Designing a minibinder for a clostridial PqqD family protein

The target is a PqqD family protein from Clostridia, or possibly one domain of it, and the binder has 84 residues. All structures here are computed, as is every judgment that a mutation strengthens, weakens or preserves binding.

Target sequence: MKLKDTYISHESDGEQVLVDTSCEFSGVIRNNSTSAFIVELLRHDTTLDEIADAMFEKYDAPRDRLRADAEAVIEKLRSVGAIEE

Starting design: SNGIREMSKKEVDETFNFLVEQAKNGNKHAMNLLRYLLSEMGIDVPEETEEGDKLLIKLALKTPRKEWYRVMKRKMKVWTIDVN

Modelled complex:
Amino acid sequence: MKLKDTYISHESDGEQVLVDTSCEFSGVIRNNSTSAFIVELLRHDTTLDEIADAMFEKYDAPRDRLRADAEAVIEKLRSVGAIEE
Amino acid sequence: SNGIREMSKKEVDETFNFLVEQAKNGNKHAMNLLRYLLSEMGIDVPEETEEGDKLLIKLALKTPRKEWYRVMKRKMKVWTIDVN
């Protein structure tokens, strides 16, 4: 799975801003630093377990919690049609 | 909660400036979004050619900011994704 390449990003007020240029979503997505880390891993084809491993290397938290957080971010991105399977 | 909300004036300004800079730098996706939003204002847009794209950027810059506030608030929403 990966983020659709029609999503371009910039930073505003310490947050990542994704702009959907395909107009399928008709909006922007604002991500905090943790969500932005997950989104940047999604720039290339990847898996939930690969994302969880990368988060576990970066954050001091149980891996199963990090995996659940990553899954929640991915599901929100799916709900707006941002994920290519 | 994770509710969908309207863009603020600041967010419209930032998004507009970002799209214009991306279009100037050759990003066709940004150009197409600017074209779409102008057409949603009811403005006749140039054809999708190299010369038309240059004219589109000029048209976007001369269009009053109030029109960008109106169209983006109507057509573009903000979603927030935060994790601890």
């Amino acid at each position: 799975m990966k983020l659709k390449d029609t999503y371009i990003s910039h930073e505003s007020d310490g947050e990542q801003v994704l702009v959907d240029t395909s107009c399928e979503f008709s909006g922007v997505i604002r991500n905090n630093s943790t969500s932005a880390f997950i989104v940047e891993l999604l720039r290339h084809d990847t898996t939930l377990d690969e994302i969880a491993d990368a988060m576990f290397e970066k954050y001091d938290a149980p891996r199963d919690r990090l995996r659940a957080d990553a899954e929640a971010v991915i599901e929100k991105l799916r709900s707006v049609g941002a994920i290519e399977e | 909660s994770n509710g969908i909300r309207e863009m603020s004036k600041k967010e419209v300004d930032e998004t507009f400036n970002f799209l214009v800079e991306q279009a100037k730098n050759g990003n066709k996706h940004a150009m197409n979004l600017l074209r779409y939003l102008l057409s949603e204002m009811g403005i006749d847009v140039p054809e999708e050619t190299e010369e038309g794209d240059k004219l589109l950027i000029k048209l976007a810059l001369k269009t009053p900011r109030k029109e960008w506030y109106r169209v983006m608030k109507r057509k573009m929403k903000v979603w927030t994704i935060d994790v601890n």

The binder's first helix lies against the target strand carrying I8 to S12, with salt bridges from binder K10 to target D13 and binder E11 to target R30. Its second helix meets target T21 and C23. Near its C-terminus, a binder strand pairs with target V28 to R30, placing side chains against the neighbouring target helices. Each design is made from, and compared with, the best so far, called the template. Mutations are always in the binder.

What do F18P and V78A do together?

Result: Predicted binding is greatly reduced. In the first helix, F18 covers target I8, S9, H10 and V19, whereas proline reaches only H10 and may distort the helix. In the strand, alanine gives up valine's hold on target R30 and scarcely meets V28. Either loss could matter.

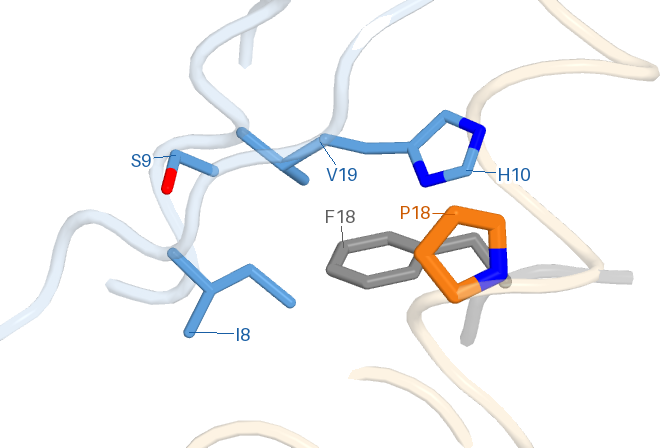
F18P beside target I8, S9, H10 and V19, with the old side chain gray, the new one orange and target residues blue. Here and below, any dashes link polar atoms that lie close in one sampled model; only those that persist from model to model count as bonds in the text.

How do H29N and K77R fare?

Result: The design ranks better and becomes the template. In the second helix, asparagine touches target T21 as histidine did. In the strand, arginine keeps the backbone pairing with target V28, though not with S26 in this model. The contacts do not explain the gain, and neither mutation is isolated.

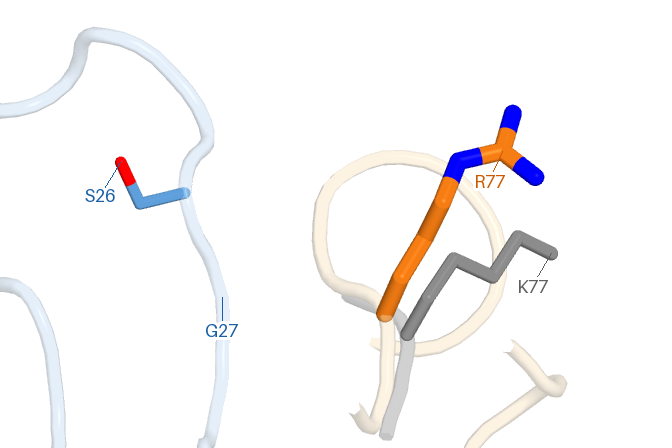
K77R near target S26 and G27.

What happens with E14D in the first helix?

Result: It is predicted to impair binding. Aspartate still hydrogen-bonds to target S12, but binder F18 loses target V19 and binder Q22 loses target I8. The shorter side chain may shift the helix to keep its bond.

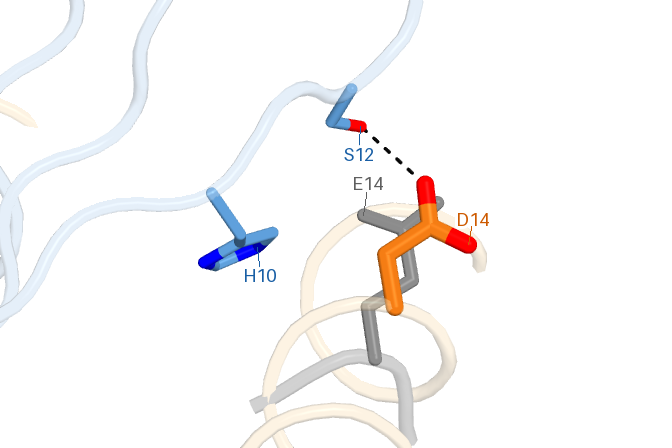
E14D with target H10 and S12.

And F18Q combined with Y36V?

Result: This design ranks lower. Glutamine hydrogen-bonds to target H10 and the S9 backbone but loses V19, so polar bonds may be a poor exchange for an aromatic ring's coverage. In the second helix, valine only grazes target C23, which tyrosine rested against. The effects cannot be separated.

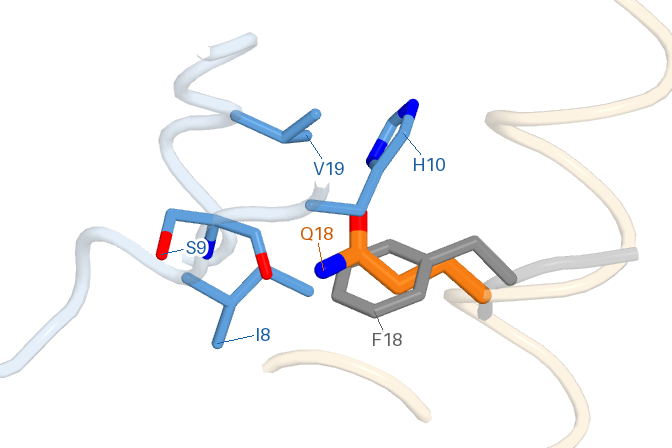
F18Q with target I8, S9, H10 and V19.

What does E14S do?

Result: The binder is predicted to bind much more weakly. Serine only brushes target H10 and S12, and glutamate's hydrogen bond to S12 disappears. As with aspartate, the helix loses contact with target I8 and V19. Both reach and hydrogen bonding seem to count here.

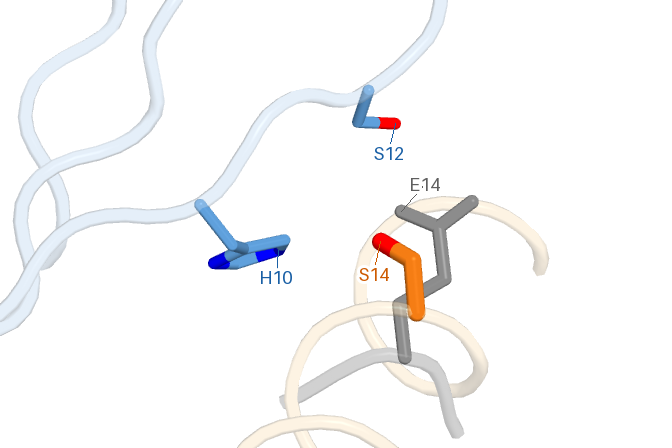
E14S with target H10 and S12.

What about W79L in the binder's strand?

Result: Predicted binding is improved, and W79L joins the template. Leucine keeps the backbone bonds to target V28 and R30 and the contacts with I29 and V80. It also meets target F25, which tryptophan touched in the starting design but not in the outgoing template, while binder I81 settles against target S35. A smaller, flexible side chain may fit this hydrophobic patch more easily.

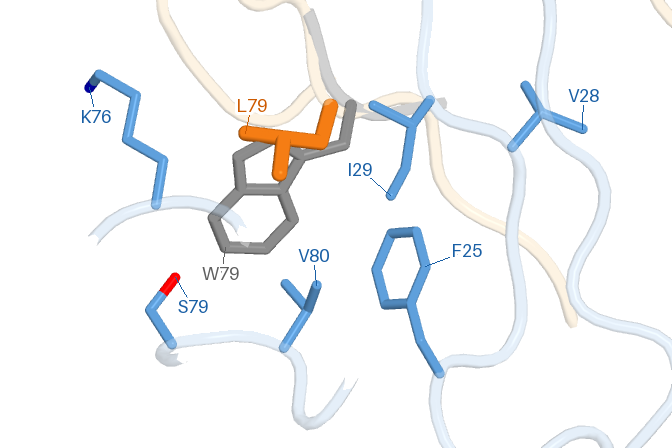
W79L among target F25, V28, I29, K76, S79 and V80.

Does K58E in the third helix change anything?

Result: Predicted binding is essentially unchanged, so the template keeps lysine. Neither side chain has a lasting contact with the target, which probably explains why reversing the charge does so little.

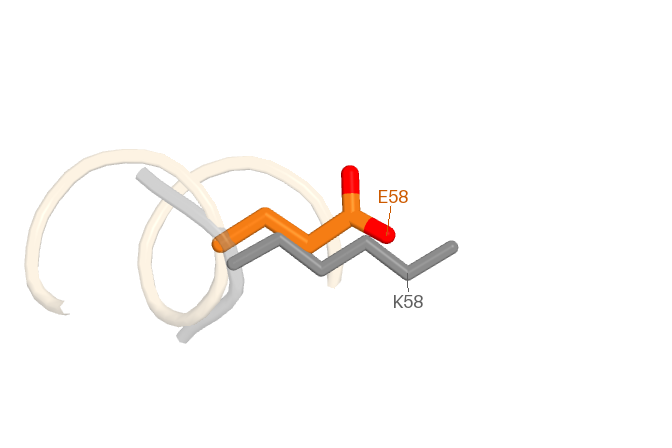
K58E, with no target residue close enough to be drawn.

How does Y36R compare?

Result: It ranks higher and is carried forward. Arginine lies against target C23 as tyrosine did, and binder T15 now touches target V19. Arginine's long stem can provide packing while its charged tip stays in water, but it forms no salt bridge, and the cause of the gain is uncertain.

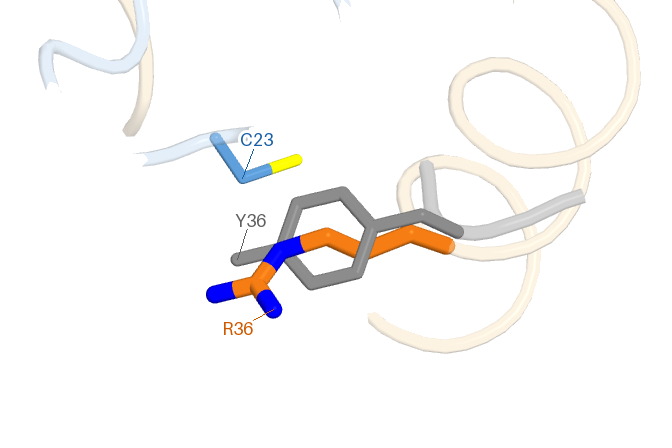
Y36R beside target C23.

What follows from T15R in the first helix?

Result: The design ranks far worse. Arginine leaves threonine's partner, target V19, to reach V28 and hydrogen-bond to the S26 backbone. Meanwhile binder M76, R77 and L79 lose their contacts with target G27, S26 and F25 respectively. The long side chain appears to crowd the start of the strand pairing.

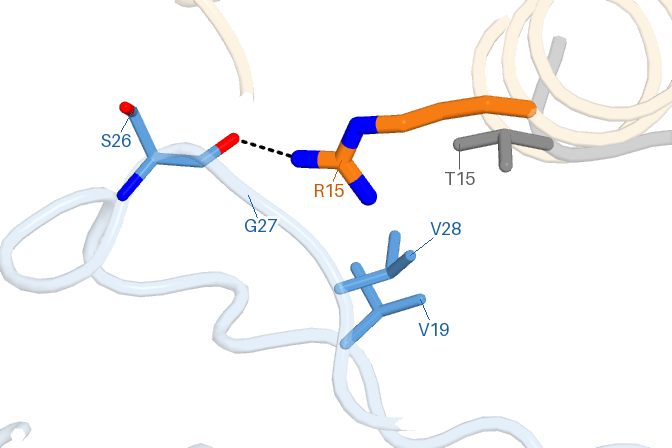
T15R with target V19, S26, G27 and V28.

What is the effect of R36M with T80Y?

Result: Predicted binding falls sharply. Methionine stays against target C23 but removes the positive charge. In the strand, threonine hardly reaches target R30, whereas tyrosine presses against R30 and E15, and binder V83 loses its backbone bond to target S35. The ring may disturb the binder's tail, though either mutation could be responsible.

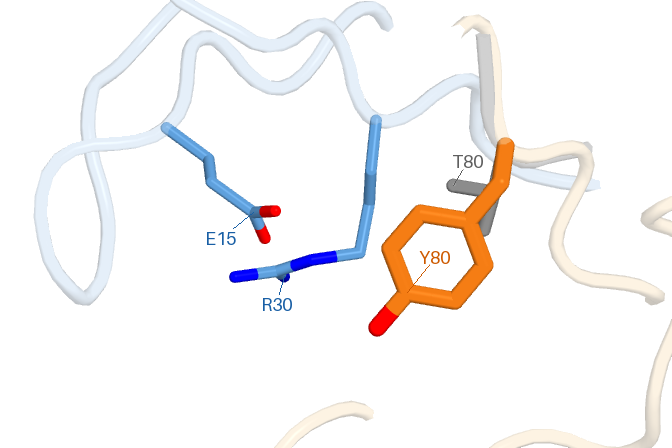
T80Y with target E15 and R30.

How does S1F do alongside E14N?

Result: The pair is predicted to impair binding. Phenylalanine brings the previously unengaged N-terminus against target S79 and V80. Asparagine keeps the hydrogen bond to target S12 and removes a like charge near D13. These apparent gains are not enough, which fits a preference for glutamate's length, although S1F may contribute.

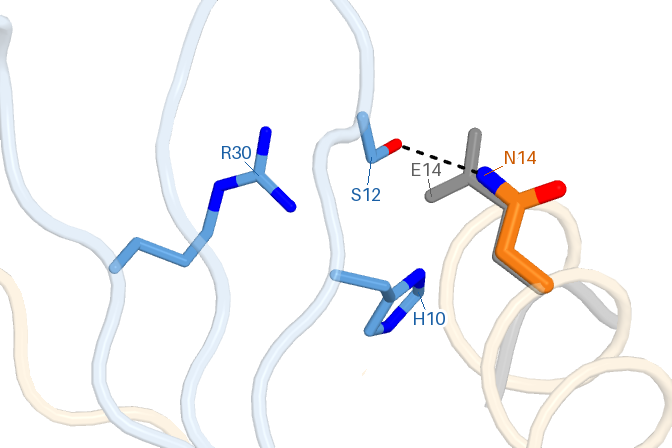
E14N with target H10, S12 and R30.

What about I81K and V83L, near the C-terminus?

Result: This design ranks far lower. I81 nestles among target I29, S35, V73, K76 and L77. Lysine loses that packing and the backbone bonds to R30, N32 and S35, making only a backbone bond to K76. L83 shifts from target T34 towards A72 and V73, losing valine's backbone bonds. A charge at a largely hydrophobic site is the likelier cause, though it is not tested alone.

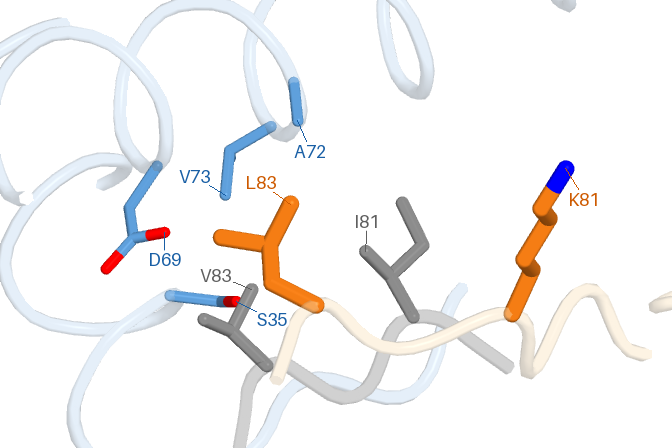
I81K and V83L near target S35, D69, A72 and V73, with the old binder laid onto the new pose.

What do M76I and D82N do, in the loops flanking the strand?

Result: The binder is predicted to bind more weakly. Isoleucine adds target V28 to methionine's contacts with S26 and G27. Asparagine removes a like charge near target E15 and hydrogen-bonds to the N32 backbone. However, binder V78 loses target V28 and binder L79 loses target F25, suggesting a less well seated strand.

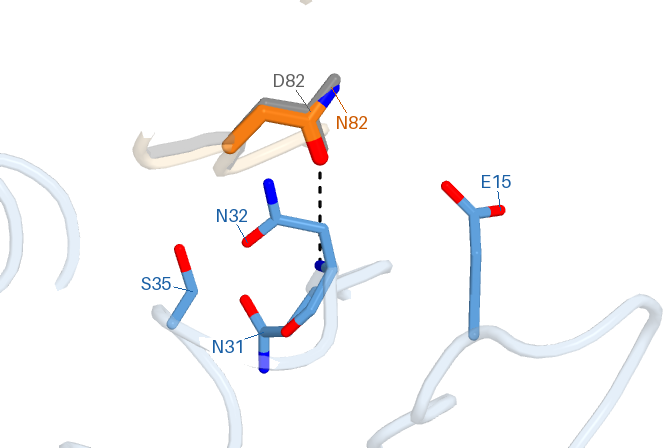
D82N with target E15, N31, N32 and S35.

How does E11W in the first helix fare?

Result: Predicted binding is reduced. Tryptophan leans on target R30 but cannot replace glutamate's salt bridge. Binder E14 takes over that bridge, while the strand's side chains lose some packing against target V28 and F25. A compact acid seems to suit this spot better than a bulky ring.

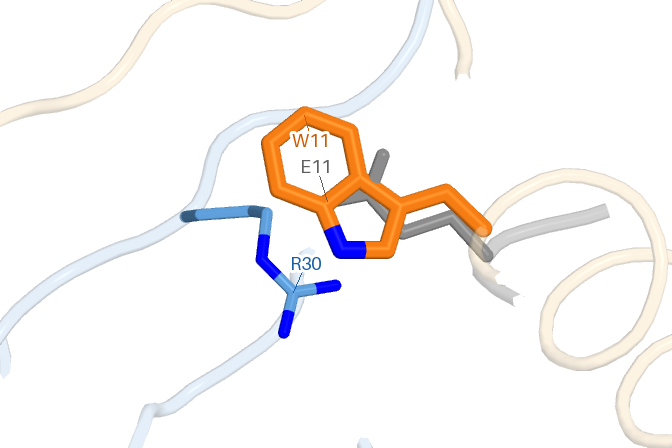
E11W beside target R30.

And K10R, next door?

Result: It ranks about the same and is not kept. Arginine forms the salt bridge to target D13 just as lysine does, so either positive side chain appears adequate.

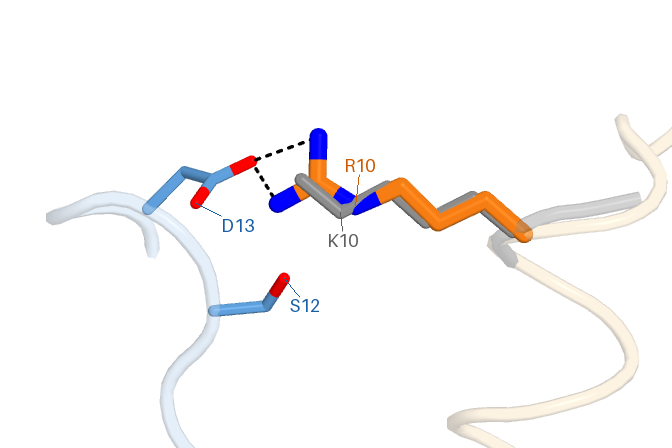
K10R with target S12 and D13.

What happens with I81L and V83I?

Result: The design ranks worse. Leucine preserves the backbone bonds but no longer packs against target S35 and V73. At position 83, isoleucine picks up target V73 while losing D69 and the backbone bond to S35. Shape, as well as hydrophobicity, probably matters at one or both positions.

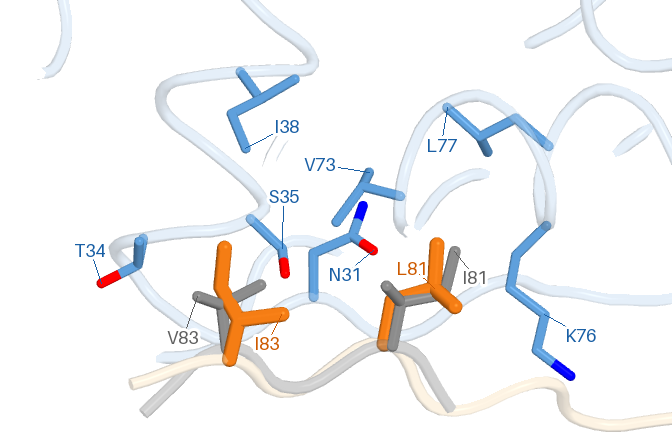
I81L and V83I with target N31, T34, S35, I38, V73, K76 and L77.

What does L79M do?

Result: Predicted binding holds about level, and leucine stays. Methionine retains the strand pairing and the contacts with target F25, I29 and V80, adding K76. The patch seems to accept either flexible hydrophobic side chain.

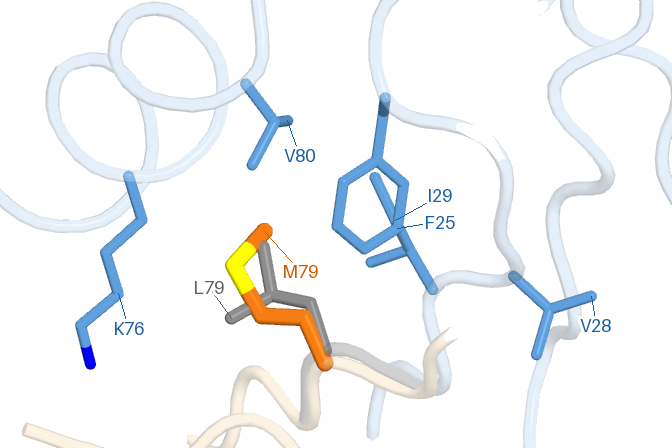
L79M among target F25, V28, I29, K76 and V80.

The best design carries H29N, Y36R, K77R and W79L. It ranks far better than the start, and its interface is predicted with confidence.

Final design: SNGIREMSKKEVDETFNFLVEQAKNGNKNAMNLLRRLLSEMGIDVPEETEEGDKLLIKLALKTPRKEWYRVMKRKMRVLTIDVN

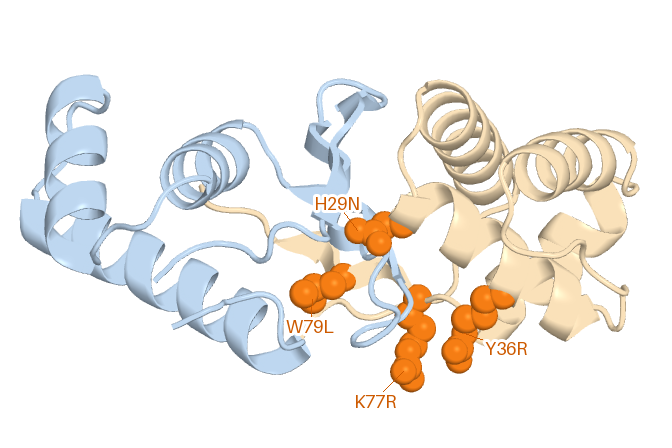
The final complex, with the target pale blue, the binder pale orange and side chains that differ from the start as orange spheres.

For this target, the predictions favor a binder strand that pairs with target V28 to N32 and presents well-fitted hydrophobic side chains. Leucine or methionine at binder position 79 suits target F25, I29 and V80, while binder I81 and V83 are favored against the target helices, on evidence from paired mutations.

Along the binder's first helix, they favor a positive charge at 10 for target D13, glutamate at 11 for R30, glutamate at 14 for S12, a small residue such as threonine at 15, and probably phenylalanine at 18 over target I8 and V19. In the second helix, arginine is preferred to tyrosine at 36. Binder N29 and R77 are supported only together.

The predictions argue against shortening binder residue 14 or adding bulk at 11 or 15 and, less certainly, against proline at 18, a large ring at 80 or a charge at 81. New contacts do not appear to pay when they loosen the strand pairing or the packing around it.